The target was a type II toxin-antitoxin system RelE/ParE family toxin from Burkholderiales.

Target sequence: MTLPANARIQAAQSFVRSVRTVLEFLHRQDGVSAVRRYAVLLAQLNEARELLRGNPAAGRPARFLQAHSVQGRVLAERAAAFAAAHGVPHLRELVLKPYVLLYAHGDDLVLLLALKHERQLVFDLA

Starting nanobody (VHH) binder, numbered sequentially along the chain: QVQLQESGGGLVQAGGSLRLSCTTSGRALITFVYSWFRQAPGEEREFVGAIDVVLFKTYYADSVKGRFTISRDNAKNTFYLQMNSLKTEDTAVYYCAAGNGDDPRRRSDYDYWGQGTQVTVSS

In silico complex, binder last:
């Protein structure tokens, strides 16, 4: 019998920056819709934390690792090297519609890397 | 227009407790770092504590650590400062603040501020 996973959740600066970018965009919009979309995003992030704490492998393998452009391949190699160096070698994505969450994990650590809108082509990992 | 409003201040004896509330509205609702600062007469406004609801982290000034607790109720758009074991040196005007900055302790990283509520701790 295997005990449930209970991974630690940490966030990279790139994740914080991407969340801040989303919030700045919503802040510039007027009206109740922007407030509601922010509240939904916060709830989705909390639910993602709980899911990943119990099952770090819940997301799909990161699709950006299949990049065909030179710039995309450089970003994918850099992300993979960073993840391996920090003991979180598995890069995955979790859909938080309309956003996609990029994260890396090992057995007991989840590192949140970035958040992007589903229609954006690339994550901002700089 | 007021987007942060403090309440719950008042007079309390040393050793007592008090709970401050800060209700957020308007554009201040699109923030993820919420904090309390305080200012005694003749002093600079100083950091008390903060909560980051995206990172799920809390921060406290050394002088209040273990006695004060900050929390947020997302359903009520309100965050709180629970103050226990109050001392006379805790007497100040308490301000709530909200923003999206990098440093929860830095005043300039907050875009929204309340008007302040007086807390007086008598011996």

All structures and binding outcomes described here were computed rather than measured.

## Variant 1: Thr31Phe and Val53Phe

With Thr31Phe in CDR1 and Val53Phe in CDR2, the binder ended up with worse predicted binding. In the parent sequence, the backbone of Thr31 hydrogen-bonded to target Tyr38, and Val53 rested against target Leu42. The variant could not be placed reliably on the target. The larger rings may have crowded the interface, but this pair alone could not show which was responsible. Neither mutation was kept.

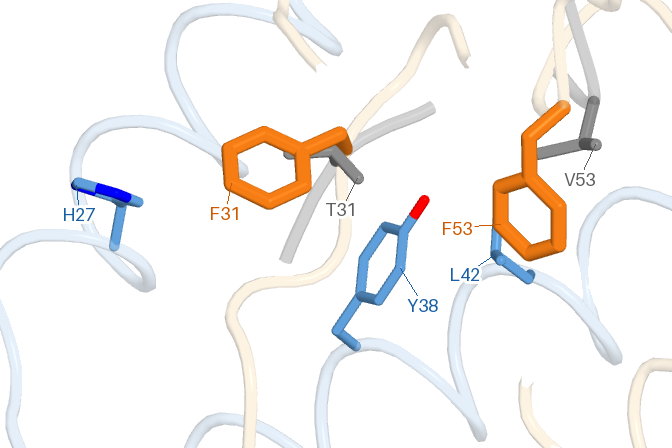
Thr31Phe and Val53Phe laid onto the parent pose, with old side chains in gray, new ones in orange, and target His27, Tyr38 and Leu42 in blue. The close-ups each come from a single predicted structure, whose polar contacts are dashed; some don't hold up in repeat predictions, and the text doesn't count them.

## Variant 2: Arg27Gly

Against the parent sequence, the Arg27Gly variant lost on predicted affinity. Arg27, in CDR1, had lain against target His27, hydrogen-bonded to its backbone and formed a salt bridge with target Asp30. With glycine, no dependable binding arrangement emerged. Losing the long, positive side chain or loosening the loop could account for this, and arginine stayed.

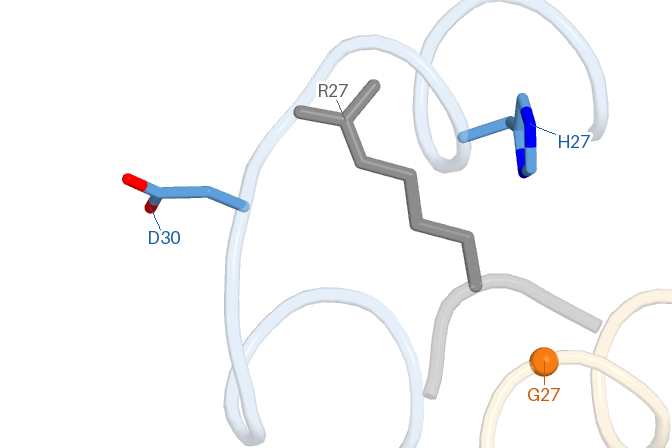
Arg27Gly beside target His27 and Asp30.

## Variant 3: Leu29Phe and Asn100Tyr

The binder bearing Leu29Phe and Asn100Tyr was predicted to stick to the target less well than the parent sequence. Leu29 in CDR1 had contacted target Val35, while the backbone of Asn100 in CDR3 had hydrogen-bonded to target Arg20. Both mutations added aromatic bulk, but the modelled complex was uncertain and their effects could not be separated. Both were dropped.

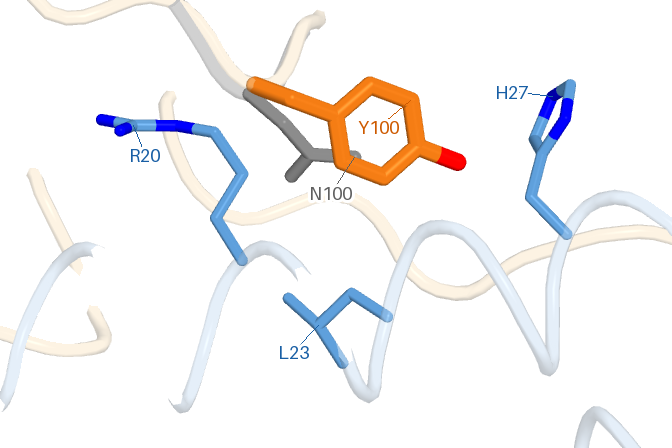
Asn100Tyr laid onto the parent pose, near target Arg20, Leu23 and His27.

## Variant 4: Val54Ala

The Val54Ala mutation was classified computationally as affinity-reducing. Val54 in CDR2 had covered target Phe15 and Val19, a hydrophobic patch on a helix. Alanine, with two fewer carbons, probably left that patch underfilled, although no trustworthy structure was obtained to confirm it. Valine was retained.

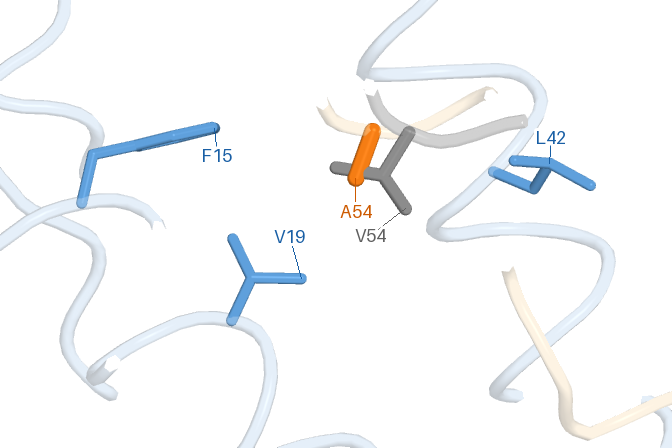
Val54Ala with target Phe15, Val19 and Leu42.

## Variant 5: Gly101Val

With Gly101Val, predicted binding went down. Gly101 in CDR3 had only grazed target Arg20, and the variant's position on the target was unresolved, so contacts did not explain the loss. A branched residue may have restricted a loop shape that glycine allowed. The parent sequence was unchanged.

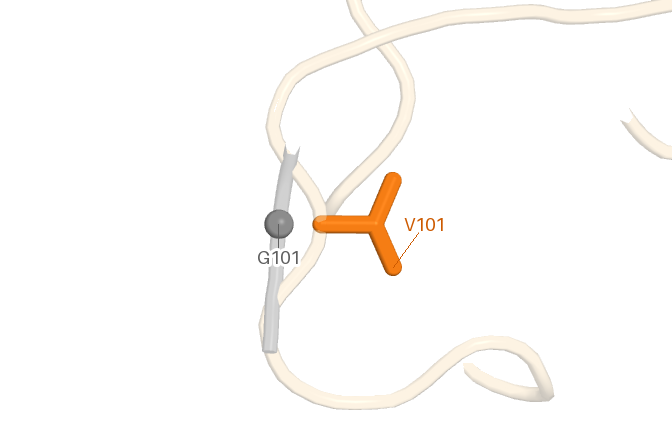
Gly101Val laid onto the parent pose, with no target residue close enough to be drawn.

## Variant 6: Thr31Phe

As for Thr31Phe alone, the binder ended up binding worse in the prediction and was set aside. The parent's backbone hydrogen bond from this position to target Tyr38 could not be assessed in the poorly defined complex. Phenylalanine was therefore unfavorable even without Val53Phe, perhaps because its bulk displaced CDR1. The effect of Val53Phe itself remained unknown.

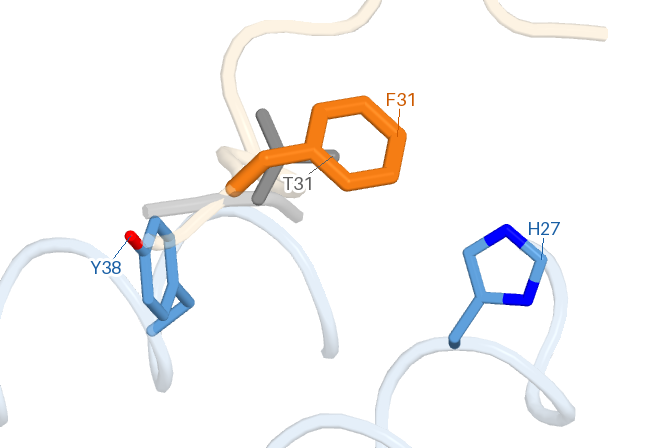
Thr31Phe laid onto the parent pose, near target His27 and Tyr38.

## Variant 7: Phe32Ile

The Phe32Ile variant beat the parent sequence on predicted affinity. Phe32 in CDR1 had leaned on target Leu23, whereas isoleucine reached both Leu23 and Val19. Binder Leu55 also gained contact with target Phe15. A compact, branched side chain apparently fitted these neighboring helical turns better than a flat ring. This variant became the parent sequence.

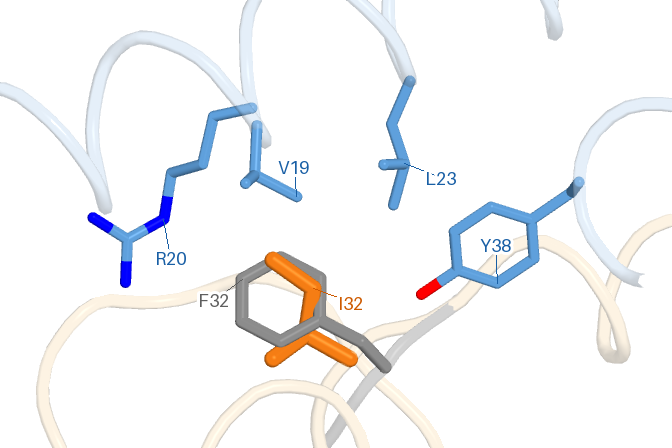
Phe32Ile among target Val19, Arg20, Leu23 and Tyr38.

## Variant 8: Gly26Asp

The binder carrying Gly26Asp was expected to hold the target far more weakly than the parent sequence. Gly26 in CDR1 had made only glancing contact with target Val35, and the variant gave no credible docked structure. So marginal a contact did not explain the loss, though a negative charge close to the backbone may have disturbed the loop. Glycine stayed.

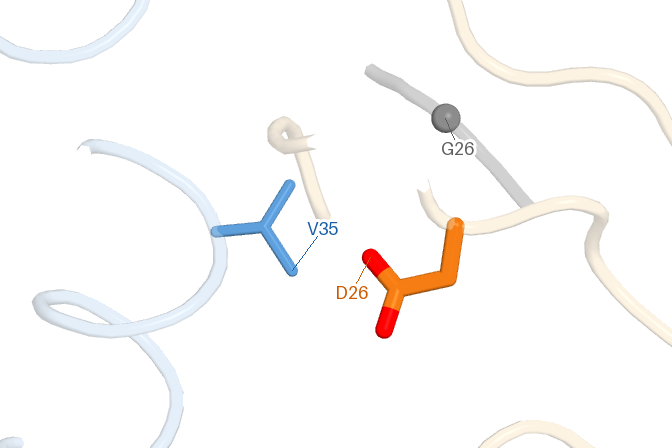
Gly26Asp laid onto the parent pose, near target Val35.

## Variant 9: Leu55Glu

The prediction classed Leu55Glu as affinity-reducing. In CDR2, Leu55 had sat against target Phe15, while glutamate lay against target Val16. Binder Ile32 also exchanged its contact with target Val19 for one with Arg20. Putting a carboxylate beside nonpolar residues probably cost it hydration without supplying a charged partner. The mutation was not carried forward.

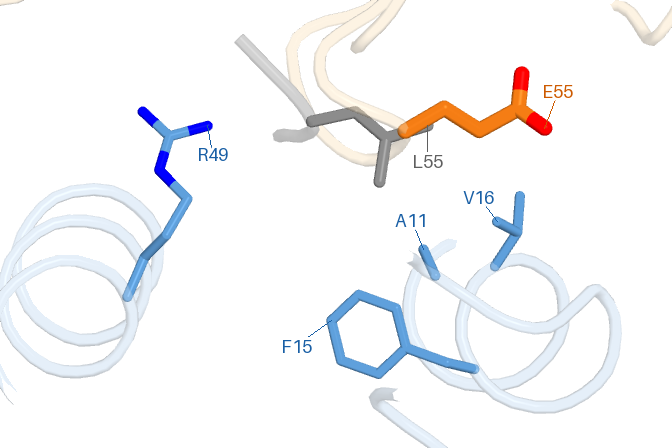
Leu55Glu with target Ala11, Phe15, Val16 and Arg49.

## Variant 10: Phe56Asn

With Phe56Asn, computed binding fell sharply. The ring of Phe56 in CDR2 had rested on target Asn46 and Arg49, and no reliable placement was found once it was gone. Small, polar asparagine presumably could not replace that broad packing surface, and it was rejected.

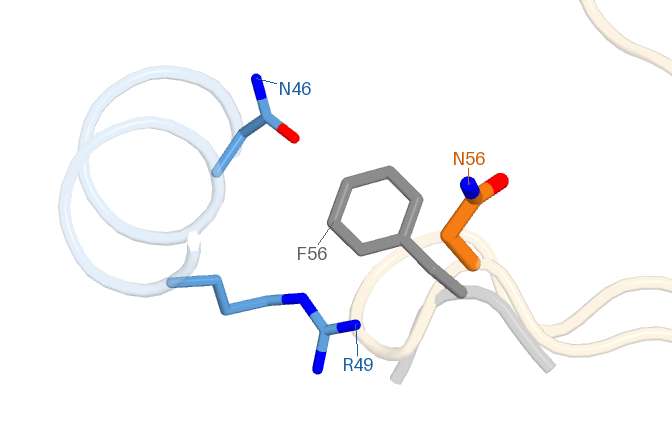
Phe56Asn laid onto the parent pose, beside target Asn46 and Arg49.

## Variant 11: Phe56Trp

With Phe56Trp, the binder ended up with better predicted binding. Tryptophan kept the contact with target Arg49, reached target Leu45 and Leu112, and hydrogen-bonded to target Asn46, against which phenylalanine had only packed. The indole offered a larger nonpolar face and an NH donor, which likely suited this mix of hydrophobic and polar neighbors. Trp56 joined Ile32 in the parent sequence.

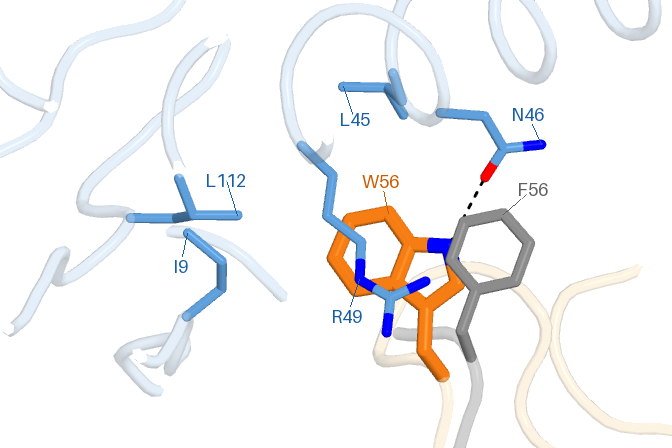
Phe56Trp among target Ile9, Leu45, Asn46, Arg49 and Leu112.

## Variant 12: Ile30Phe

Against the parent sequence, the Ile30Phe variant lost heavily on predicted affinity. Ile30 in CDR1 had nestled among target Leu23, Leu26, His27, Ala34, Val35 and Tyr38, with a backbone hydrogen bond to His27. Phenylalanine kept most of these neighbors but lost Leu23 and the hydrogen bond.

The changes spread along the binder. Arg27 traded a hydrogen bond to the backbone of target Gln29 for one to target His27, Ile32 lost target Val19, and Leu55 shifted from target Phe15 to Ala11. This suggested that the ring was too bulky for the pocket and altered how the binder sat. It was not kept.

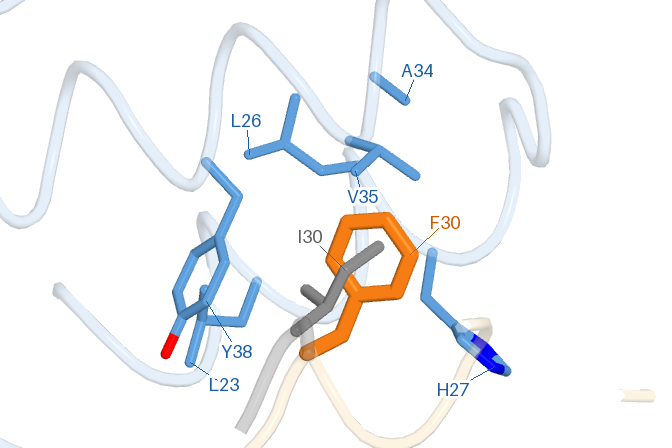
Ile30Phe among target Leu23, Leu26, His27, Ala34, Val35 and Tyr38.

## Variant 13: Leu55Ala and Asn100Ser

The binder bearing Leu55Ala and Asn100Ser was predicted to stick better than the parent sequence. Leu55 had pressed against target Phe15 and Val16, whereas alanine only brushed Ala11 and Val16. Binder Ser100 preserved the backbone hydrogen bond to target Arg20 but lacked asparagine's contact with target Leu23.

Reduced contact did not explain the gain. Smaller side chains may have let the loops settle more comfortably, but neither mutation could be credited alone. Both entered the parent sequence.

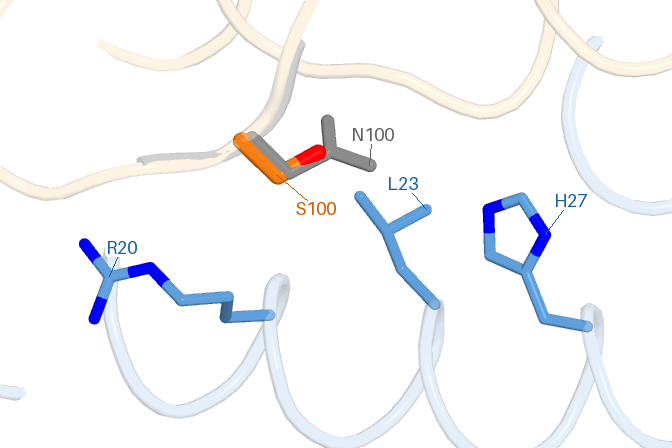
Asn100Ser with target Arg20, Leu23 and His27.

## Variant 14: Thr31Pro

Thr31Pro was classified in the prediction as strongly affinity-reducing. Threonine had used its backbone to hydrogen-bond to target Tyr38, and the proline variant had no well-defined bound arrangement. Proline, lacking an amide hydrogen and constrained by its ring, may have broken that bond or bent CDR1. Threonine remained.

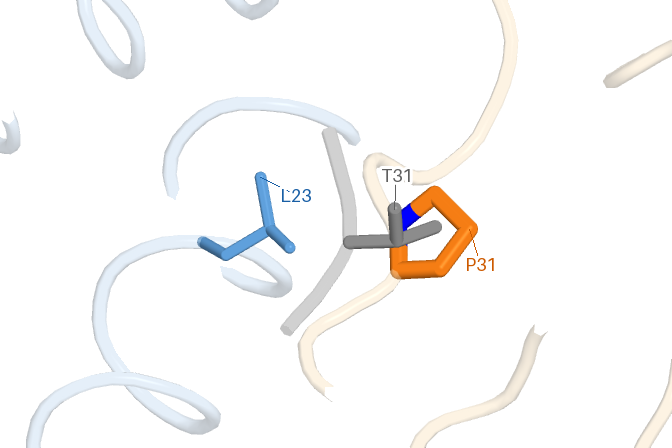
Thr31Pro near target Leu23.

## Variant 15: Ile30Leu

With Ile30Leu, predicted binding went up. In the current parent, Ile30 contacted target His27, Ala34, Val35 and Tyr38. Leucine kept these contacts and the backbone hydrogen bond to His27, and also reached target Leu23. Moving the branch point outward seemed to fill the pocket better without the bulk of phenylalanine. Leu30 was carried into the parent sequence.

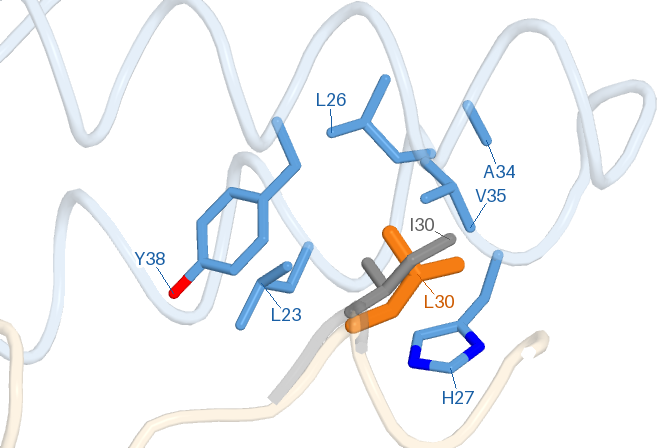
Ile30Leu among target Leu23, Leu26, His27, Ala34, Val35 and Tyr38.

## Variant 16: Arg27Lys

As for Arg27Lys, the binder was predicted to bind about as well as before. Arg27 had hydrogen-bonded to the backbones of target His27 and Gln29, while lysine merely skimmed target His27 and Gly31. Those bonds thus appeared dispensable. Given the earlier loss with glycine, a long or positive side chain may have mattered more than its exact partners. The parent sequence kept arginine.

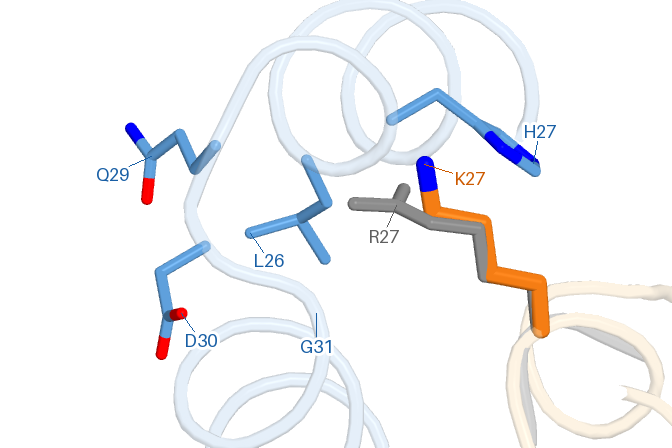
Arg27Lys with target Leu26, His27, Gln29, Asp30 and Gly31.

## Variant 17: Gly26Arg

The Gly26Arg variant tied with the parent sequence on predicted affinity and was not adopted. Like glycine, arginine scarcely met target Val35. Since this edge of CDR1 accepted a large side chain, the earlier loss with aspartate more plausibly reflected its charge or local backbone effects than a lack of room.

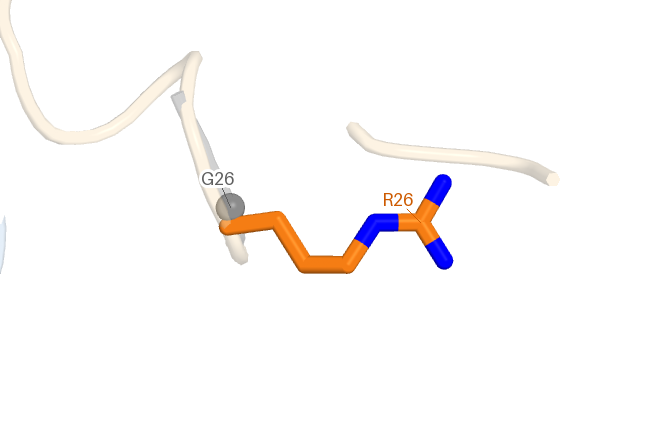
Gly26Arg, with no target residue close enough to be drawn.

## Variant 18: Thr31Asp

The binder bearing Thr31Asp was predicted to stick far less well than the parent sequence. Aspartate retained the backbone hydrogen bond to target Tyr38. However, binder Arg27 lost its bonds to the backbones of target His27 and Gln29, and binder Leu30 lost its backbone bond to target His27. The carboxylate probably unsettled the surrounding loop, so preserving the local bond was not enough. The mutation was discarded.

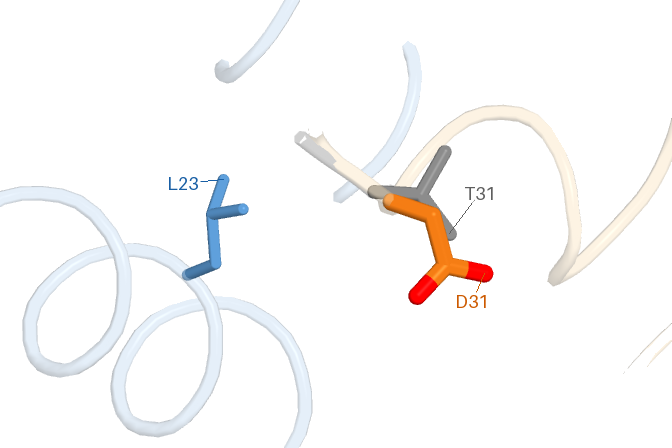
Thr31Asp near target Leu23.

## The resulting design

The best design was variant 15, which combined Ile30Leu, Phe32Ile, Leu55Ala, Phe56Trp and Asn100Ser. It was predicted to bind far better than the starting sequence, and its interface was modelled with confidence.

Final sequence: QVQLQESGGGLVQAGGSLRLSCTTSGRALLTIVYSWFRQAPGEEREFVGAIDVVAWKTYYADSVKGRFTISRDNAKNTFYLQMNSLKTEDTAVYYCAAGSGDDPRRRSDYDYWGQGTQVTVSS

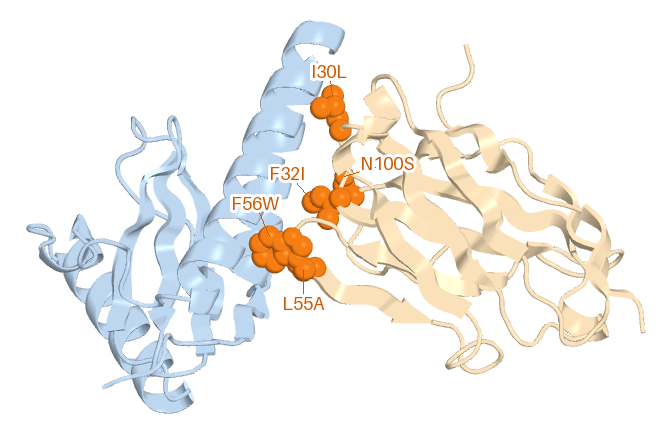
The whole final complex, with the target in pale blue, the binder in pale orange and side chains that differ from the start as orange spheres.

## What the predictions favored

The predictions favored closely fitted hydrophobic side chains against the target's helices. In CDR1 these were aliphatic: Leu30 in the pocket lined by target Leu23, His27, Ala34, Val35 and Tyr38, and Ile32 along target Val16, Val19, Arg20 and Leu23. In CDR2, valine was preferred to alanine at position 54, over target Phe15, Val16 and Val19. Position 56 favored a large aromatic, with tryptophan spanning target Leu45, Arg49 and Leu112 and hydrogen-bonding to Asn46. Binder Leu29 and Val53 added contacts with target Val35 and Leu42, respectively.

Around this core, the predictions favored small, neutral threonine at binder position 31, arginine or lysine at 27, glycine at 101, and Ala55 and Ser100 as a pair. Binder Asp102, never varied, formed a salt bridge with target Arg20. The binder changes to avoid, by these predictions, were phenylalanine at 30 or 31, proline at 31, acidic residues at 26, 31 or 55, and cutting back the side chains at 27, 54 or 56.